# Redesigning a Minibinder for a Single-Stranded DNA-Binding Protein

The target is a single-stranded DNA-binding protein from an unclassified member of the Spirochaetota; the sequence used may be one domain of it. Proteins of this family coat and protect exposed single strands of DNA. The binder is a minibinder of 67 residues.

Target sequence: MRNFNLAIVEGRLTQDPELRYTQNGTAMCKFSIANNNAYYKDNELQEEVNFFDITTWSKLAEQCNEYLKKGRRVIINGRLRQSKWQDDEGANHSKLSIIGNQVQFLDSQNGQKNIEEQPV

Starting binder sequence: DHYRFLGEPSEIDAFQMLAMAELVLRFLDRYPDALPPGLAREKRRQAERLRRVGREMLRQARRAAAQ

In silico complex, binder last:
């Protein structure tokens, strides 16, 4: 029996992606995004930044490494995954990351990169 | 400008994105004073982006299925 697991997040890459390959030759690409959130608490605006770790596999991993770079704004559709491990002292640790299934971003066109025309 | 798509398109994932966007947009239209104006504008922009992304994925999924 399988349960629902869906994550859709938007943010900007905090650094260039890191591409690696497993022993079986499967590509793995990791990157983090900065996700800005705003909400109201007691009629006061609250702001926070979340940093989400994204992992992509296989063809998608190679595409992410090719097309993404620091600062690129992306929308990730994927699922949450928990990694667990035990350190040398026997303590248990866990970490959530997002396994990306699709990545979409606005193509800024070569003209925008080459010609500093529009204000930042 | 247009969105670049990476990954395998999925019609069910596209419908999930479109459904989430529609719920948010319907809420904002139905209850225009439920959120402060600045926050309401940001949530509308987010939902509209999600809708565009979902429409593009749906288009890609249907193109792949029709080959």
């Amino acid at each position: 029996m399988r349960n629902f697991n869906l994550a859709i997040v938007e943010g900007r890459l905090t650094q260039d992606p890191e591409l690696r390959y497993t022993q079986n030759g499967t590509a793995m690409c990791k990157f983090s995004i900065a996700n800005n959130n705003a909400y109201y608490k007691d009629n006061e605006l609250q702001e926070e930044v979340n940093f989400f770790d994204i992992t992509t596999w296989s063809k998608l991993a190679e595409q992410c490494n090719e097309y993404l770079k620091k600062g690129r704004r992306v929308i990730i559709n994927g699922r949450l995954r928990q990694s667990k491990w035990q350190d040398d002292e026997g303590a248990n640790h866990s970490k959530l990351s997002i396994i990306g299934n699709q990545v979409q971003f606005l193509d800024s066109q070569n003209g925008q990169k080459n010609i500093e025309e529009q204000p930042v | 400008d247009h969105y670049r798509f990476l990954g395998e398109p999925s019609e069910i994932d596209a419908f999930q994105m479109l459904a989430m966007a529609e719920l948010v947009l319907r809420f904002l239209d139905r209850y225009p004073d439920a959120l402060p104006p600045g926050l309401a504008r940001e949530k509308r922009r987010q939902a509209e982006r999600l809708r565009r992304v979902g429409r593009e994925m749906l288009r890609q999924a249907r193109r792949a299925a029709a080959q």

The site combines several surfaces of the target. One strand, running from Q102 to L106 and on into D107, lies beside the binder's first strand, residues 3 to 6. A target helix contributes L60, Q63, C64 and Y67, while I8, E10, Y40, I75 and N77 come from other strands. In the starting design, binder L6 sat among Q63, C64, Y67, V103 and F105, and backbone hydrogen bonds joined binder R4 to F105 and binder L6 to V103. The binder's two helices covered much of the rest.

Structures and outcomes alike are computed, not measured: every verdict on binding is a prediction, drawn from how well a modeled interface scored. Each round tried a pair of swaps on the baseline, the best design so far.

## R to V at position 4, D to A at position 13

With V at position 4 and A at position 13 in place, predicted binding rose. Binder R4, on the first strand, had formed a salt bridge with target D107 and lain against Y67 and F105. V4 gave up the salt bridge and Y67 but kept the backbone hydrogen bond with F105 and its contacts with F105 and D107. On the first helix, D13 had hydrogen-bonded to N77 and Q102, which A13 only grazed. One inference is that a small apolar side chain suits F105 well enough to offset the lost charge pair, though the two swaps were not separated. Both were carried forward into a new baseline.

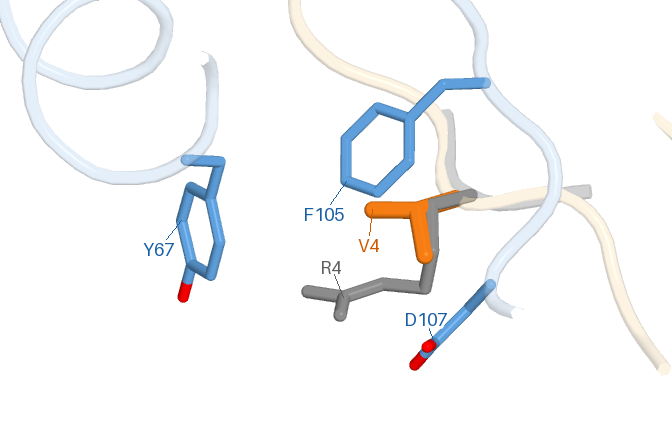
R to V at position 4 of the binder, with the old side chain in gray, the new one in orange and target residues Y67, F105 and D107 in blue. Only one of the repeated predictions is pictured each time, with dashes for its possible hydrogen bonds; the discussion ignores those that don't recur across predictions.

## Y to E at position 3, A to Y at position 13

When these two swaps were introduced, the predicted verdict was impairment. Binder Y3, at the start of the first strand, had rested on target F105 and L106; E3 kept only L106. Y13, by contrast, gained contacts with L6, N77 and N101, including a hydrogen bond to N101. Those additions did not rescue the design. A charged side chain probably suits the apolar pair F105 and L106 less well than an aromatic one. The baseline stayed as it was.

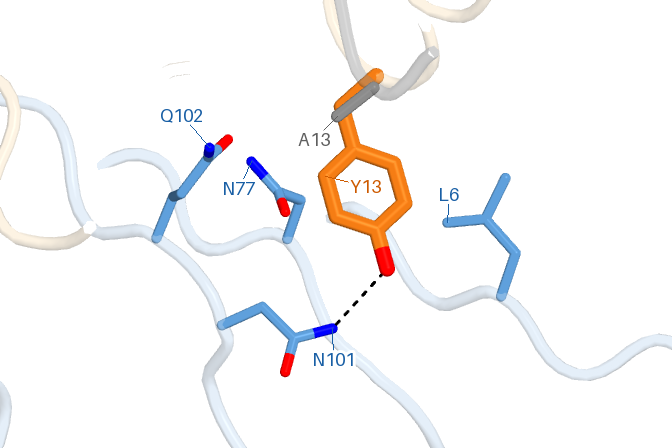
A to Y at position 13 of the binder, shown with target residues L6, N77, N101 and Q102.

## Q to R at position 16, M to L at position 17

After these swaps, the binder was predicted to hold the target more loosely than the baseline did. Both positions lie on the first helix. R16 stayed against target L6, just as Q16 had, while L17 exchanged M17's contact with N77 for one with I8. Elsewhere, binder L50 gained I75, but Y3 lost F105 and M57 lost Q104. Those distant losses may have contributed; the contacts at the swapped positions do not explain the result. Neither swap was kept.

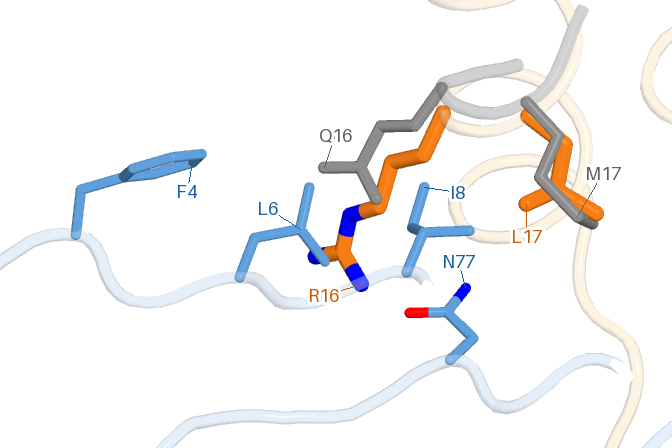
Q to R at position 16 and M to L at position 17 of the binder, near target residues F4, L6, I8 and N77.

## E to L at position 8, P to E at position 36

With L at position 8 and E at position 36 in place, predicted binding fell. Binder E8, in the loop after the first strand, had made a hydrogen bond to target Q102 through its backbone; L8 merely grazed that residue. E36, in the loop between the helices, still touched Y40, as P36 had. Binder L39 gained Y39, and Y3 lost F105. The missing hydrogen bond is a plausible part of the cause, but the pair was tested together. The baseline was unchanged.

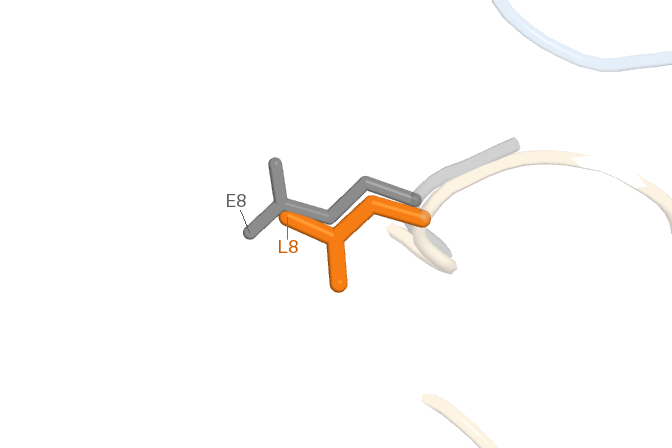
E to L at position 8 of the binder, where no target residue is close enough to be drawn.

## G to H at position 7, Q to L at position 16

When these swaps were introduced, the predicted verdict was severe impairment. Binder G7, in the loop just past the first strand, had made a backbone hydrogen bond to target Q63, and Q16 had lain against L6. The model could not place the variant reliably, so it offers no new contacts to compare. Glycine has no side chain, and a bulky histidine may not have fitted there, but this remains an inference. The baseline carried on without either swap.

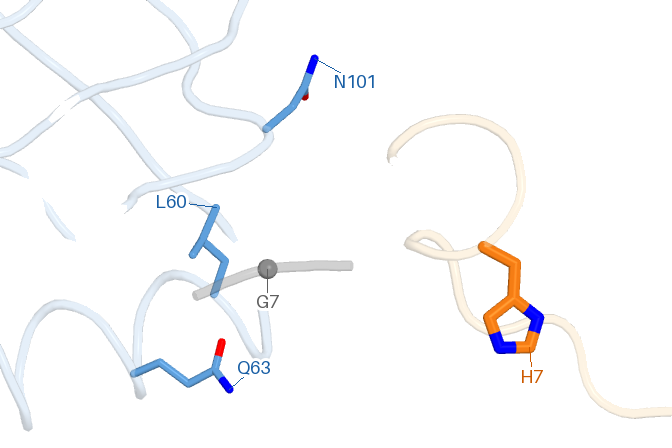
G to H at position 7 of the binder, with the variant laid onto the earlier design's pose near target residues L60, Q63 and N101.

## A to M at position 13, F to H at position 15

After these swaps, the binder was predicted to grip the target more loosely than the baseline did. On the first helix, M13 reached N77, N101 and Q102, where A13 had only grazed N77 and Q102. Position 15 had no steady target contact before or after. Binder Y3 lost its contact with F105. More contact at position 13 thus came with a poorer prediction, and the contacts do not show why. The baseline kept A13 and F15.

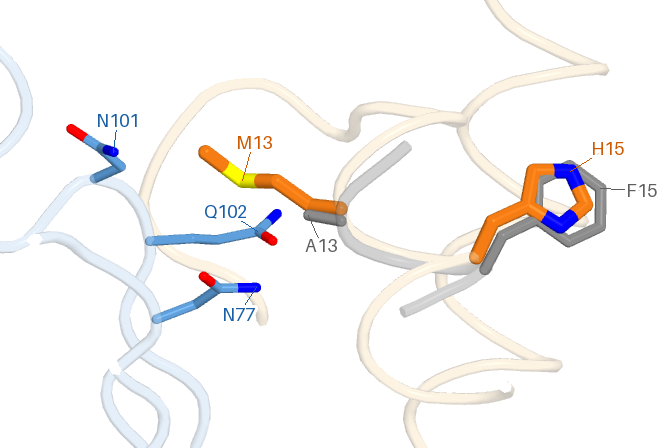
A to M at position 13 and F to H at position 15 of the binder, with target residues N77, N101 and Q102.

## L to I at position 39, M to F at position 57

With I at position 39 and F at position 57 in place, predicted binding fell. Both positions are on the second helix. I39 settled against target A38, Y39 and Y40, where L39 had only brushed A38. F57 kept M57's contact with Q102 but lost the one with Q104, and binder Y3 again lost F105. The gains at position 39 did not carry the pair, and the contacts leave the cause open. Neither swap entered the baseline.

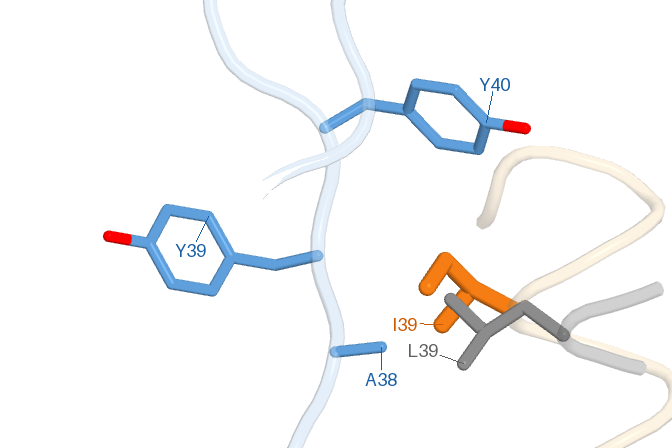
L to I at position 39 of the binder, facing target residues A38, Y39 and Y40.

## I to V at position 12, Q to R at position 60

When these swaps were introduced, the predicted verdict was improvement. Neither I12 on the first helix nor Q60 on the second had a steady contact with the target, and neither did V12 or R60. The changes appeared elsewhere: binder Y3 gained target I75, while M57 lost Q104. The direct contacts do not explain the gain, and nothing shows which swap mattered. Both became part of the baseline.

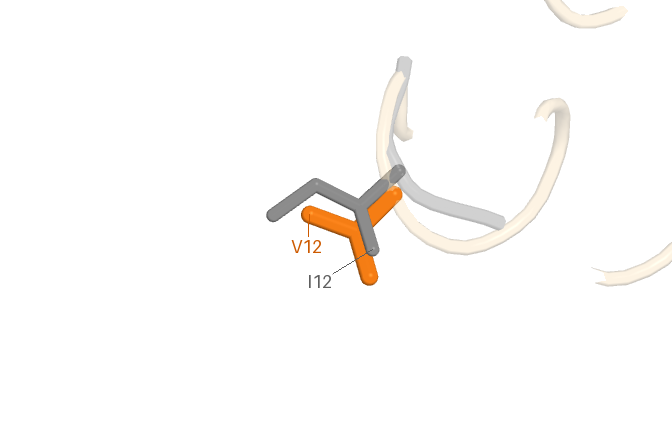
I to V at position 12 of the binder, where no target residue is close enough to be drawn.

## R to Y at position 49, L to I at position 50

After these swaps, the binder was predicted to hold on far more loosely than the baseline did. Binder R49, on the second helix, had formed a salt bridge with target E10, despite sitting near the like-charged R73. Y49 touched E10 and I75 but could not replace the charge pair. I50 lay against I75, where L50 had only grazed I8 and I75. Losing the opposite charge facing E10 is a reasonable suspect, although position 50 changed too. The baseline kept R49 and L50.

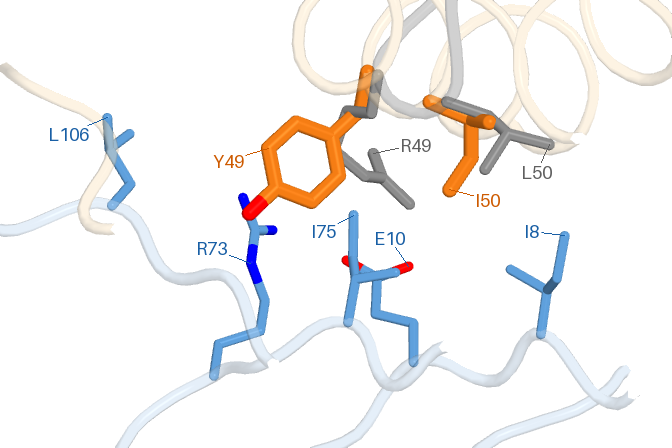
R to Y at position 49 and L to I at position 50 of the binder, with target residues I8, E10, R73, I75 and L106.

## M to A at position 20, Q to A at position 46

With A at both positions, predicted binding rose. M20, on the first helix, and Q46, on the second, had lacked steady target contacts; A20 now grazed I8, and A46 grazed E10. Binder L50 gained a firmer contact with I8, while M17 lost N77. The smaller side chains may have let L50 settle better, but that is only an inference, and the pair cannot be split. Both swaps joined the baseline.

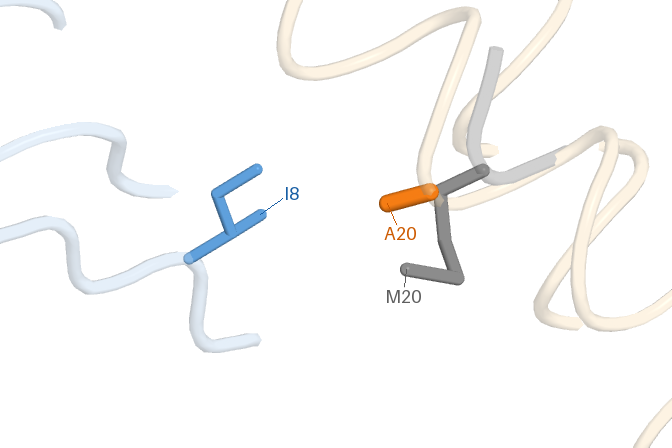
M to A at position 20 of the binder, beside target residue I8.

## F to R at position 5, L to E at position 6

When these swaps were introduced, the predicted verdict was severe impairment. On the first strand, binder F5 had rested on target Q104, and L6 had touched Q63, C64, Y67, V103 and F105 while its backbone bonded with V103. The variant had no reliable modeled placement, so its new contacts cannot be read. A charged glutamate is likely to be a poor match for L6's largely apolar surroundings. The baseline was left alone.

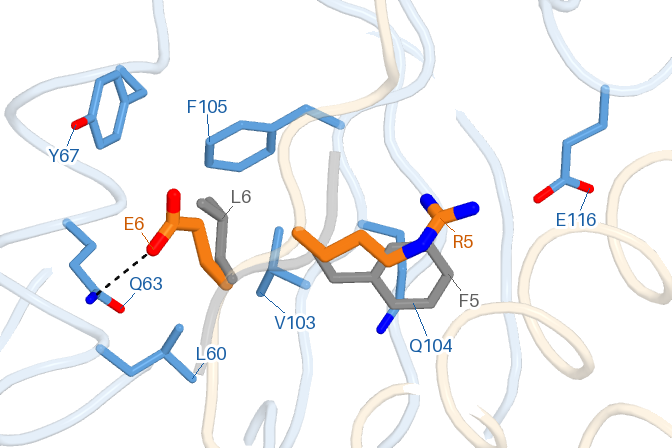
F to R at position 5 and L to E at position 6 of the binder, near target residues L60, Q63, Y67, V103, Q104, F105 and E116.

## F to D at position 5, A to P at position 13

After these swaps, the binder was predicted to hold the target far more loosely than the baseline did. D5 only grazed V103 and Q104, where F5 had rested firmly on Q104. P13 kept A13's contact with Q102 but lost its backbone hydrogen bond to N77. Binder Y3 gained a hydrogen bond to E10. Aspartate is smaller than phenylalanine and charged, which may explain the weaker contact at position 5, but either swap could have done the damage. Neither was carried forward.

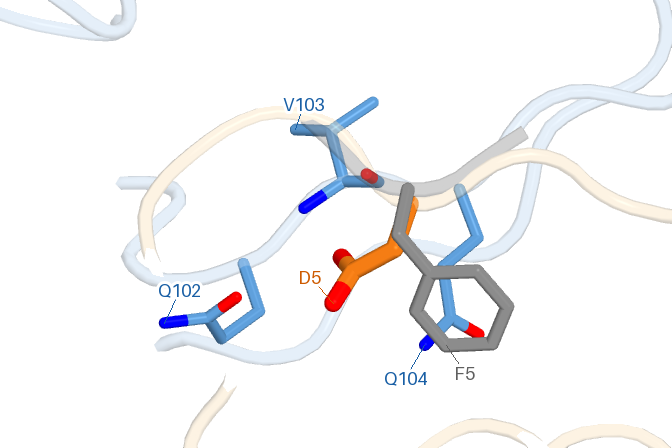
F to D at position 5 of the binder, with target residues Q102, V103 and Q104.

## L to Q at position 6, E to K at position 8

With Q at position 6 and K at position 8 in place, predicted binding fell sharply. Q6 kept the backbone hydrogen bond with V103 and gained a hydrogen bond to Q63, but it lost L6's side-chain contacts with C64, Y67 and V103. K8 grazed Q102, just as E8 had. Binder D1 lost L106, and H2 lost D107. A polar side chain probably fills this mostly apolar pocket less well than leucine. The baseline did not change.

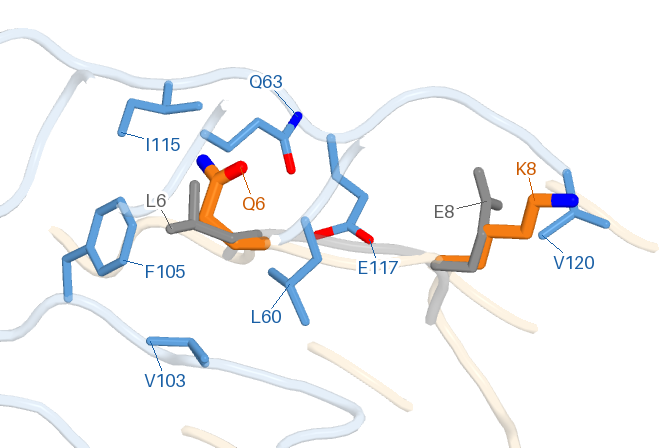
L to Q at position 6 and E to K at position 8 of the binder, with target residues L60, Q63, V103, F105, I115, E117 and V120.

## Q to M at position 16, L to Y at position 39

When these swaps were introduced, the predicted verdict was essentially no change. M16 stayed on target L6, as Q16 had. On the second helix, Y39 kept A38, exchanged target Y39 for L45 and added a hydrogen bond to E47. Binder M17 gained N77 and R49 gained R73, but Y3 lost I75 and L50 lost I8. Gains and losses may simply have balanced. With no predicted advantage, the pair was set aside and the baseline stood.

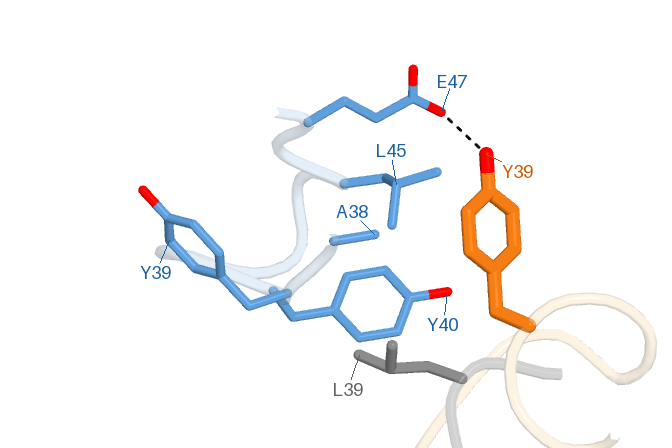
L to Y at position 39 of the binder, with target residues A38, Y39, Y40, L45 and E47.

## L to Y at position 50, V to F at position 53

After these swaps, the binder was predicted to hold on more loosely than the baseline did. On the second helix, Y50 added I75 to L50's contact with I8, and F53 touched I75, Q104, F105 and L106, where V53 had met only Q104. Binder Y3, however, lost I75 and F105. The larger aromatics may have displaced Y3 from shared ground, though the contact tally alone would not have foretold the result. The baseline kept L50 and V53.

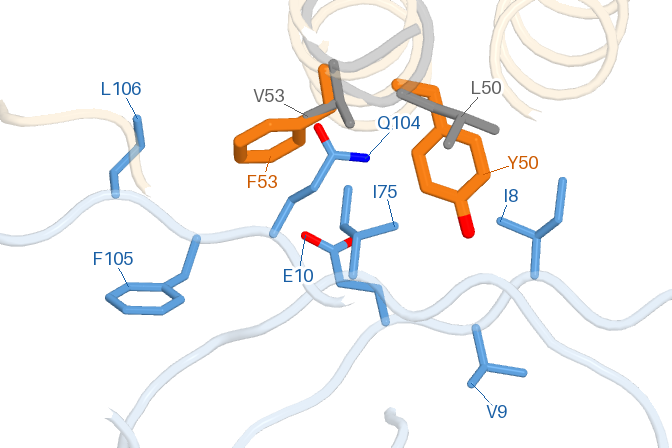
L to Y at position 50 and V to F at position 53 of the binder, with target residues I8, V9, E10, I75, Q104, F105 and L106.

## L to F at position 6, L to A at position 50

With F at position 6 and A at position 50 in place, predicted binding fell sharply. F6 kept Q63, Y67, F105 and the backbone hydrogen bond with V103, but lost its side-chain contacts with C64 and V103. A50 no longer touched I8, and G7's backbone hydrogen bond to Q63 disappeared. Phenylalanine may be too large for L6's place and alanine too small for L50's, but the two effects were not separated. The baseline remained unchanged.

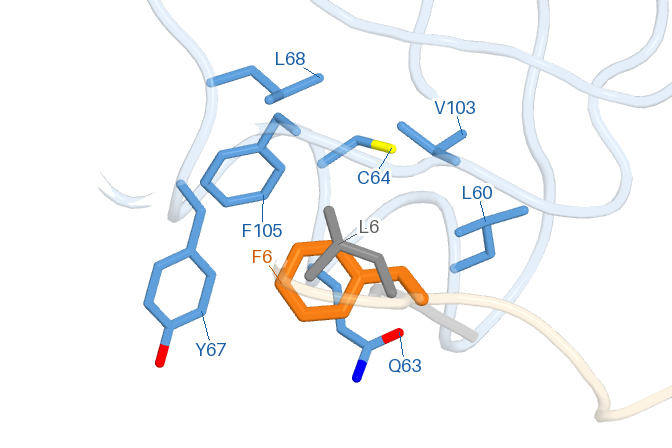
L to F at position 6 of the binder, with target residues L60, Q63, C64, Y67, L68, V103 and F105.

## The best design

The overall best was the baseline that took in A20 and A46, on top of V4, A13, V12 and R60. It was predicted to bind far better than the starting design, and its modeled interface was confident.

Final binder sequence: DHYVFLGEPSEVAAFQMLAAAELVLRFLDRYPDALPPGLAREKRRAAERLRRVGREMLRRARRAAAQ

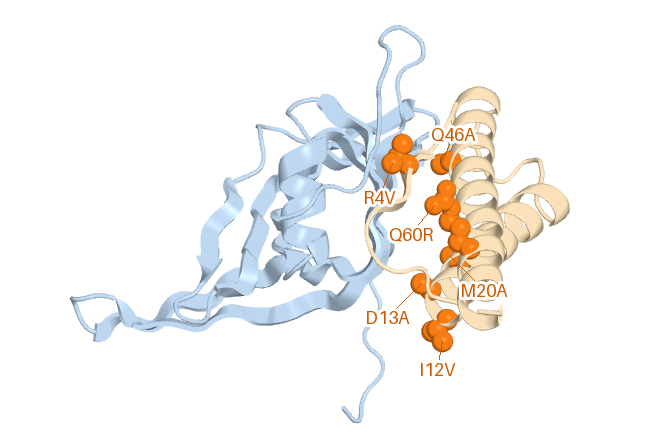
The whole final complex, with the target in pale blue, the binder in pale orange and the side chains that differ from the start as orange spheres.

## What this target wants from a binder

The predictions favor a first strand that runs along target residues V103 to D107 with apolar side chains. Position 6 carries the clearest lesson: leucine suited the pocket of Q63, C64, Y67, V103 and F105, while glutamate, glutamine and phenylalanine all came out far worse, each alongside another swap. Position 5 favored an aromatic residue over either charge tried, with the same caveat. Valine at position 4 and tyrosine at position 3 also belong to the best design, and glycine at position 7 is the safer choice.

On the first helix, small alanine at position 13 was favored over tyrosine, methionine and proline, even though the first two made more contacts. On the second helix, arginine at position 49 offers E10 an opposite charge, and leucine at position 50 outdid isoleucine, tyrosine and alanine, always in paired tests. Position 39 looked more forgiving, since tyrosine there, paired with methionine at position 16, left the prediction level.

What the predictions advise against is charge or polarity in the position 6 pocket, bulk at position 13, and counting contacts as if each new one were a gain. Several swaps added contacts locally while the prediction worsened, often as Y3 lost its hold on F105. The gains from positions 12, 20, 46 and 60 came in pairs with little direct contact, so they are better kept together than treated as separate rules.